A tyrosine on a loop is the landmark of this site on the YdhG-like domain-containing protein from Gracilibacteria bacterium, a surface that also offers two phenylalanines and a polar loop. The binder is a three-helix minibinder of 74 residues. Nothing here was measured: all structures and outcomes come from computational prediction.

Target: MQTPQTIQDYISQFPQDIQIILENIKKLISETNPQLTQSINYGIPTFKHKGKNFVHFGAFKDHIGFFPGPKTIEKFKSDLQDFKISKGTIQFSLDKKIPYDLIQKIVDYKNKEEAK

Starting binder: SREELLELLKKEARAYAEDMIKDMKKDGGDIEEINELIVHAEDMVKNFKDNPVPKELFQISLDIYRKAKEKLLQ

Backbone model:
Amino acid sequence: MQTPQTIQDYISQFPQDIQIILENIKKLISETNPQLTQSINYGIPTFKHKGKNFVHFGAFKDHIGFFPGPKTIEKFKSDLQDFKISKGTIQFSLDKKIPYDLIQKIVDYKNKEEAK
Amino acid sequence: SREELLELLKKEARAYAEDMIKDMKKDGGDIEEINELIVHAEDMVKNFKDNPVPKELFQISLDIYRKAKEKLLQ
Repeated sequence: MQTPQTIQDYISQFPQDIQIILENIKKLISETNPQLTQSINYGIPTFKHKGKNFVHFGAFKDHIGFFPGPKTIEKFKSDLQDFKISKGTIQFSLDKKIPYDLIQKIVDYKNKEEAK
Repeated sequence: SREELLELLKKEARAYAEDMIKDMKKDGGDIEEINELIVHAEDMVKNFKDNPVPKELFQISLDIYRKAKEKLLQ
């Protein structure tokens, strides 16, 4: 299943340890705001708010990719010094503990900014 | 089928990019807003260099944003 139709279908294609991480991230985002909707956009897990892409995430060979967008990355730059980042992307290495508390902070911030 | 799903995803990527440009123009957006769309799409193409489907879909959006920027500069 190379092109999944749902986030559940996407997650199901990975090993169990990766599925647990992806489910935790999915649950964390979903619980932040019940108005967020789940989707597959660009072939990857996506949450939308009011029809606009809110965040994407996915599994890579050696990391989880988290894609909250450039404005959000810039806001959190001081908290991200220990991670590999690009303008719109954070990499969470699979050989280290996934920082769910940091992910929660980022999602909370982005949710608050979109409520304005 | 896989081909039918991929074509649907391509249509969705085009429609999303066109809607973003439409919203930008409606809000009085300028070159800086479209530059932000381009930077994001370029980053995503790079991040998915080894994942052909997301890479191609973000490339479609990137091409649309670049064409919109060219029209603004003429």

Each mutant is made from, and compared with, the best design so far, called the incumbent.

Binder Asn51 sits in a loop and only grazes target Phe60. What does Asn51Ile do?

Prediction: It strongly destabilizes the modelled complex, leaving no reliable binding mode. So slight a contact does not explain this; the loop may need a backbone shape that asparagine adopts more easily.

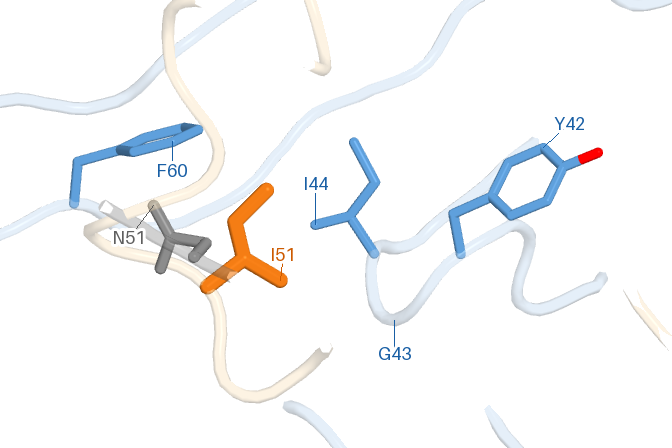
Asn51Ile near target Tyr42, Ile44 and Phe60, with the old side chain gray, the new one orange and target residues blue. These views use one predicted model apiece and draw its polar contacts as dashes; the description keeps to bonds found in a majority of the models.

Glu12, in the binder's first helix, brushes target Ile40 and Asn41. How does Glu12Ala fare?

Prediction: Computed binding drops sharply, and the binder's placement becomes uncertain. The contacts offer no clear reason.

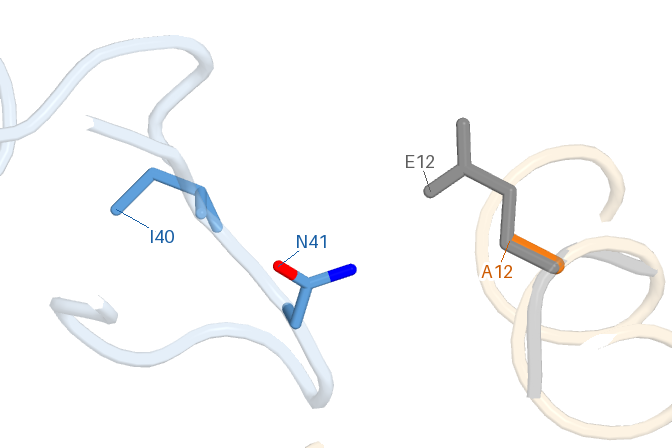
Glu12Ala overlaid on the incumbent's pose, beside target Ile40 and Asn41.

Pro54, in the binder's third helix, rests against target Ile44. What follows from Pro54Trp?

Prediction: The modelled interaction gets weaker. The binder docks differently, with the tryptophan against target Asp9 and Tyr10, suggesting that the large ring does not fit the original site.

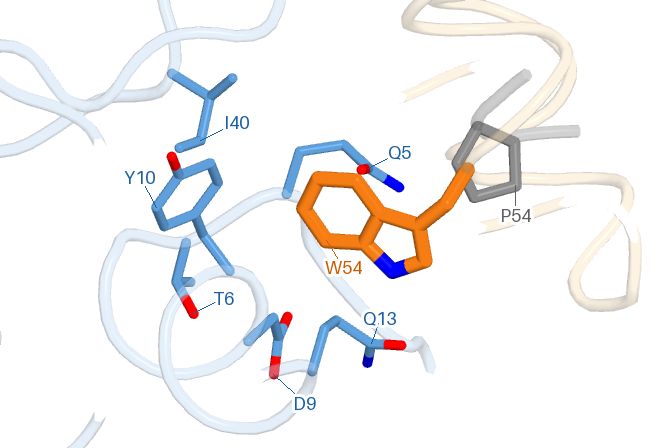
Pro54Trp near target Asp9 and Tyr10, with the old binder overlaid on the new pose.

Asp23, in the binder's first helix, forms a salt bridge with target Lys52. What is the effect of Asp23Pro?

Prediction: The mutation is expected to be very harmful, and no convincing complex emerges. Proline cannot donate a backbone hydrogen bond, so it probably distorts the helix.

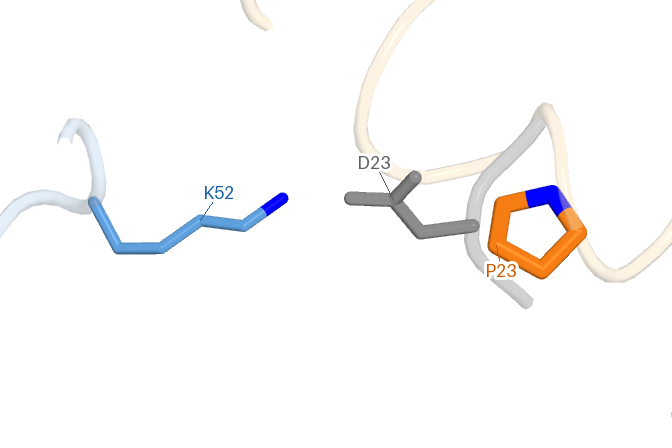
Asp23Pro overlaid on the incumbent's pose, beside target Lys52.

Binder Tyr16, also in the first helix, lies against target Asn53 and hydrogen-bonds to its backbone. What happens with Tyr16Trp?

Prediction: Computed affinity is far lower, with no dependable docking. Tryptophan is bulkier and lacks the hydroxyl, and either difference could matter.

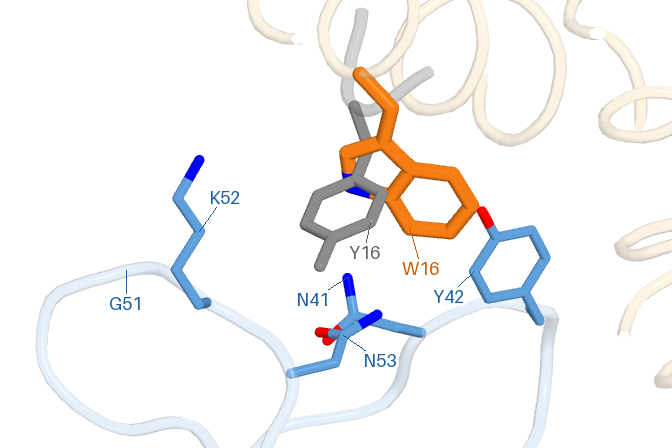
Tyr16Trp overlaid on the incumbent's pose, near target Tyr42, Lys52 and Asn53.

What if binder Asp23, the salt-bridge partner of target Lys52, is lengthened by Asp23Glu?

Prediction: Computed binding is about unchanged, and the incumbent stays. The salt bridge disappears, as does binder Met20's contact with Lys52, while binder Asn47 gains a hydrogen bond to target Ser86. The bridge seems dispensable, which supports a backbone explanation for proline's effect.

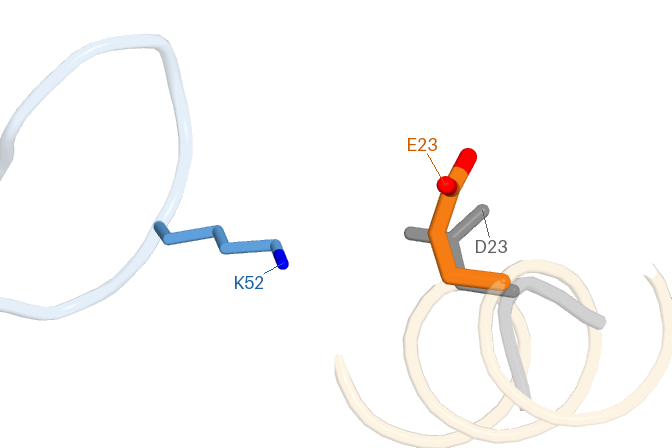
Asp23Glu beside target Lys52.

In the binder's second helix, Asn47 touches target Phe67 and hydrogen-bonds to Thr89; in its third, Phe58 meets target Tyr42 and Ile44. What do Asn47Gln and Phe58Tyr do together?

Prediction: They greatly destabilize the modelled complex, and its arrangement becomes doubtful. The longer amide or the added hydroxyl may fit poorly, but their effects cannot be separated.

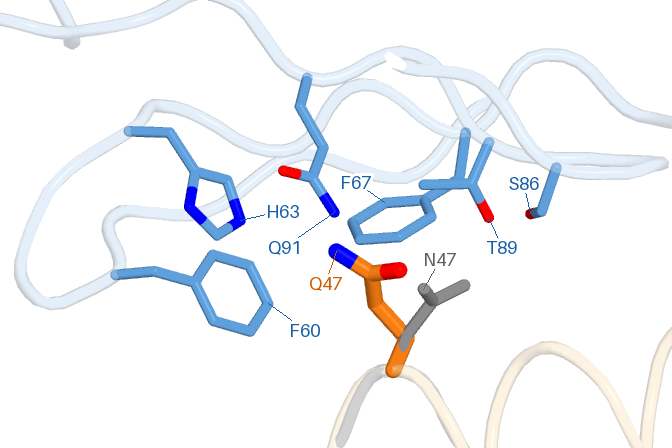
Asn47Gln overlaid on the incumbent's pose, near target Phe60, Phe67 and Thr89.

Binder Phe48, in the second helix, nestles among target Ile44, Phe60 and Phe67. How does Phe48Leu compare?

Prediction: Computed binding goes down. Leucine reaches only Phe60, and binder Asn47 loses contact with Phe67. This hydrophobic patch appears to need the broader aromatic ring.

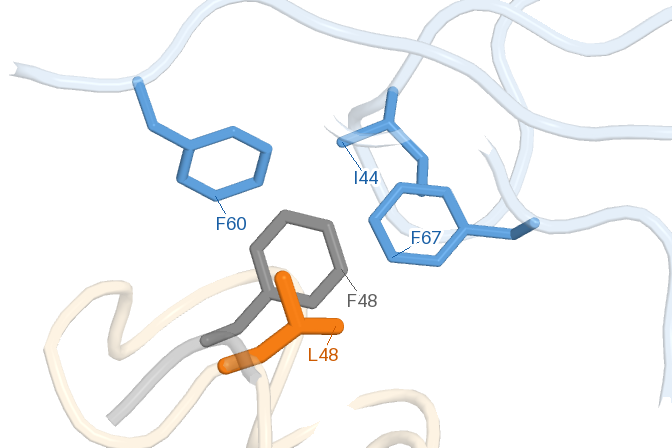
Phe48Leu with target Ile44, Phe60 and Phe67.

Binder Phe58 leans on target Tyr42 and Ile44. What comes of Phe58Leu?

Prediction: The modelled interaction gets much weaker, and the binder has no clear placement. Leucine remains hydrophobic, so the ring's size and flat shape probably matter.

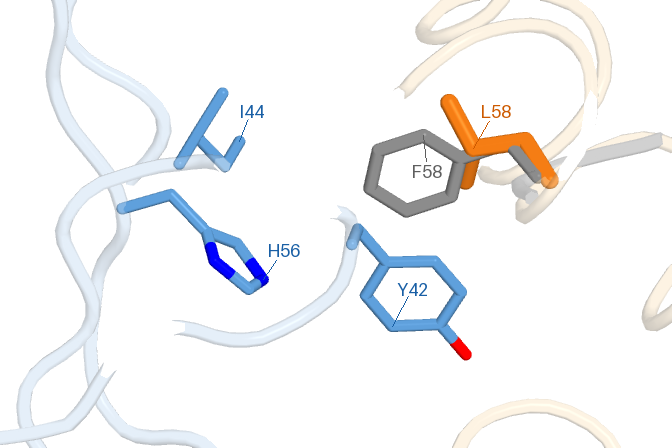
Phe58Leu overlaid on the incumbent's pose, near target Tyr42, Ile44 and His56.

Binder Phe48 covers target Ile44, Phe60 and Phe67, while binder Asn51 skims Phe60. How does a mutant with Phe48Val and Asn51Val fare?

Prediction: Expected affinity is far lower, without a trustworthy binding mode. Both mutations resemble earlier unfavorable ones, a smaller side chain at 48 and a branched one at 51, so either could be responsible.

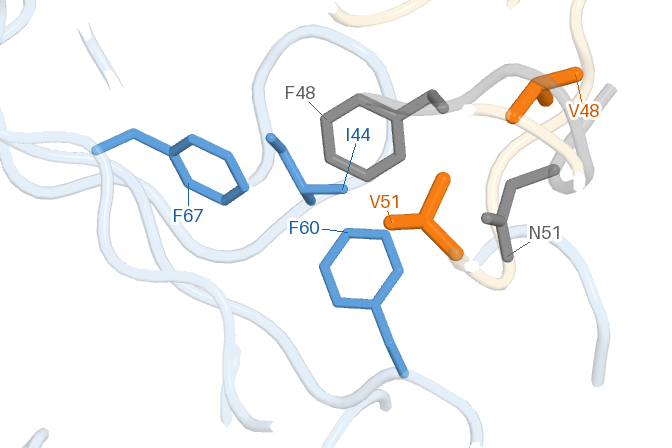
Phe48Val and Asn51Val overlaid on the incumbent's pose, near target Ile44, Phe60 and Phe67.

From the binder's second helix, Asp43 hydrogen-bonds to target Ser86, Thr89 and the Gly88 backbone; from its third, Leu57 touches target Tyr42. What about Asp43Asn with Leu57Phe?

Prediction: The pair is expected to be very harmful, yielding no credible complex. Asparagine may accept the loop's hydrogen bonds less well, or phenylalanine may crowd Tyr42.

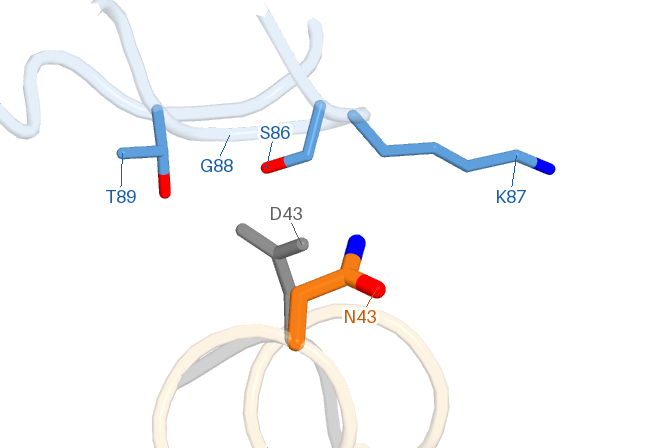
Asp43Asn overlaid on the incumbent's pose, beside target Ser86, Lys87, Gly88 and Thr89.

Binder Met44, in the second helix, contacts target Phe67. What does Met44Ile do?

Prediction: Computed binding falls steeply, and the docking is uncertain. Isoleucine branches near the backbone and may not fit where flexible methionine does.

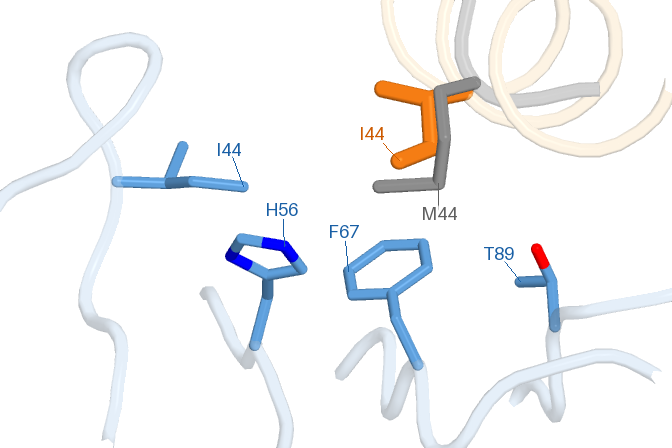
Met44Ile overlaid on the incumbent's pose, near target Ile44, His56 and Phe67.

Leu37, in the binder's second helix, makes no lasting target contact, whereas binder Asn47 meets target Phe67 and Thr89. What follows from Leu37Arg with Asn47Thr?

Prediction: Computed affinity is far higher, and this mutant becomes the incumbent. Thr47 keeps the Thr89 hydrogen bond and touches both Phe60 and Phe67, while Arg37 has no regular target partner. Binder Glu36 reaches target Lys71, binder Asp43 bonds to the Thr89 backbone, and binder Asp23 loses its salt bridge. Threonine's methyl and hydroxyl plausibly suit this mixed surface, though neither mutation is tested alone.

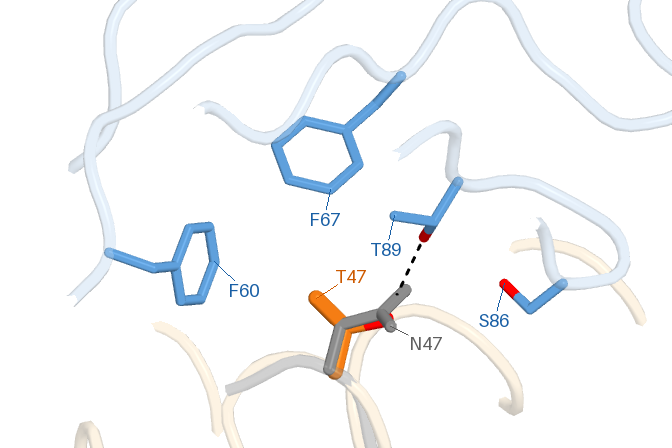
Asn47Thr with target Phe60, Phe67, Ser86 and Thr89.

Binder Val39, in the second helix, sits against target Lys87. What is the effect of Val39Leu?

Prediction: It stabilizes the modelled complex and is carried forward. Leucine still touches Lys87, perhaps covering its hydrocarbon stem better. Binder Glu36 trades its contact with target Lys71 for a salt bridge to Lys87, and the Asp23 bridge returns. Binder Asp43 loses its bond to the target Thr89 backbone, and binder Ser61 its packing against target Tyr42.

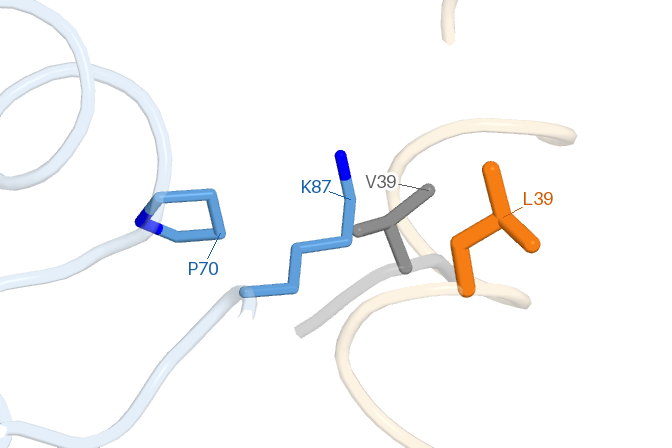
Val39Leu beside target Pro70 and Lys87.

Ala13, in the binder's first helix, lies against target Tyr42. How does Ala13Met fare?

Prediction: The modelled interaction gets far weaker, with no settled arrangement. There is probably too little room for a long side chain.

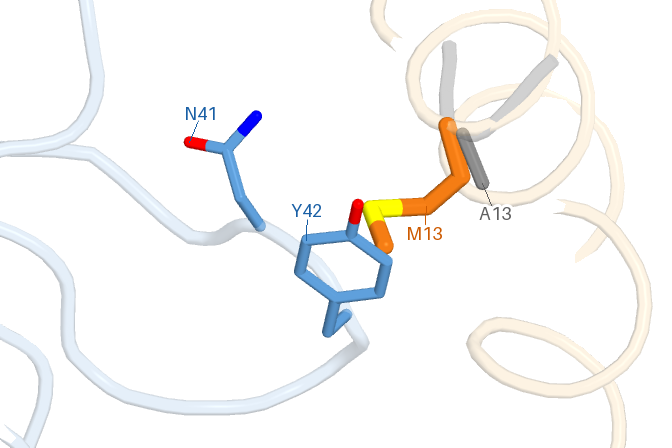
Ala13Met overlaid on the incumbent's pose, beside target Asn41 and Tyr42.

Binder His40, in the second helix, touches target Pro70. What happens with His40Phe?

Prediction: Computed binding goes up, making this the new incumbent. Phenylalanine contacts target His56, Phe67, Gly69, Pro70 and Gly88, suggesting that a nonpolar ring fills this hollow better. Binder Glu36, Leu39 and Asp43 gain contacts with target Lys71, Pro70 and Gly88, respectively. Glu36 loses its salt bridge, and binder Ala13 its contact with target Tyr42.

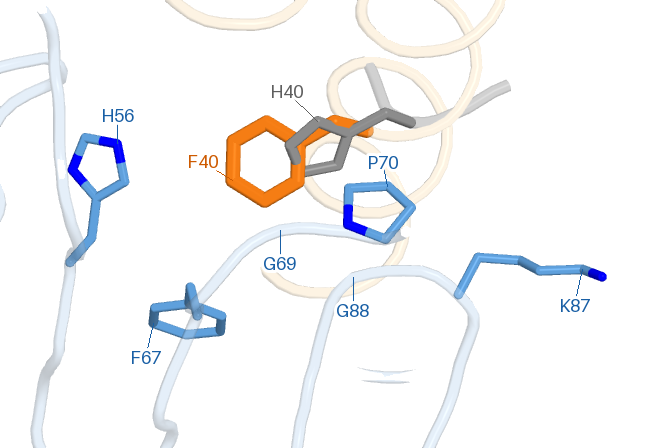
His40Phe among target His56, Phe67, Gly69, Pro70 and Gly88.

Binder Tyr16 now rests on target Lys52 and Asn53, still bonding to the Asn53 backbone. What does Tyr16Phe do?

Prediction: Expected affinity is much lower. The ring still touches Asn53, but the hydrogen bond and Lys52 contact vanish, and binder Leu39 leaves target Pro70. Together with the tryptophan result, this suggests the hydroxyl is important.

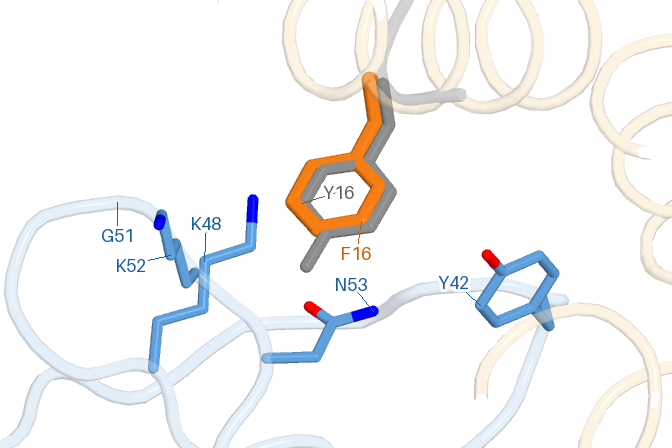
Tyr16Phe near target Tyr42, Lys52 and Asn53.

Binder Tyr16 engages target Lys52 and Asn53, and binder Phe40 fills the hollow by target Phe67 and Pro70. What about Tyr16His with Phe40Arg?

Prediction: Computed binding goes down sharply. His16 touches target Tyr42 instead, Arg40 keeps only Pro70, and binder Glu36 and Leu39 lose packing contacts. Both mutations give up interactions, so both may contribute.

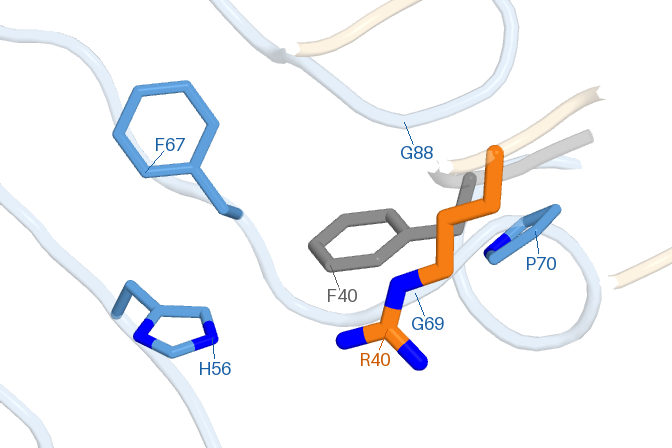
Phe40Arg among target His56, Phe67, Gly69, Pro70 and Gly88.

Binder Asp43 lies along the target loop from Ser86 to Thr89, hydrogen-bonding to side chains and backbone. What follows from Asp43Tyr?

Prediction: The mutation is expected to be very harmful. Tyrosine touches Ser86 and Lys87 but makes none of those bonds. Binder Thr47 loses its bond to Thr89 and binder Met44 its contact with Gly88, although binder Glu36 gains a salt bridge to target Lys71. The loop seems to need a compact hydrogen-bond acceptor.

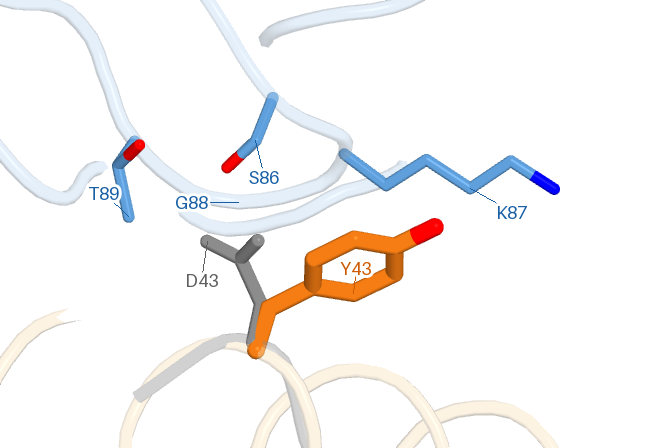
Asp43Tyr beside target Ser86, Lys87, Gly88 and Thr89.

The best design overall carries Leu37Arg, Val39Leu, His40Phe and Asn47Thr. Its interface is modelled with confidence, and its predicted binding is far stronger than that of the starting binder.

Final binder: SREELLELLKKEARAYAEDMIKDMKKDGGDIEEINERILFAEDMVKTFKDNPVPKELFQISLDIYRKAKEKLLQ

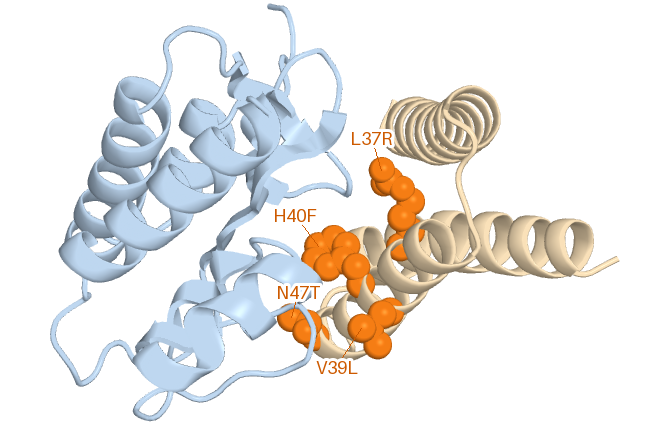
The final complex, with the target pale blue, the binder pale orange and the mutated side chains as orange spheres.

The predictions favor a binder whose second helix carries much of the interface. Phenylalanines at 40 and 48 and a flexible methionine at 44 gather around target Phe67, while aspartate at 43 accepts hydrogen bonds from the target's Ser86 to Thr89 loop. Leucine at 39 suits target Lys87, and threonine at 47, tested only alongside arginine at 37, appears to suit the border between the aromatic and polar surfaces. On the other helices, the predictions favor tyrosine at 16 for the target Asn53 backbone and phenylalanine at 58 against target Tyr42 and Ile44.

They disfavor bulky side chains at binder positions 13, 43 and 54, aliphatic replacements for the rings at 48 and 58, isoleucine at 44 or 51, and proline at 23. Contacts alone are an imperfect guide: binder Asp23's salt bridge appears expendable, yet the lightly touching Glu12 and Asn51 are predicted to be worth keeping.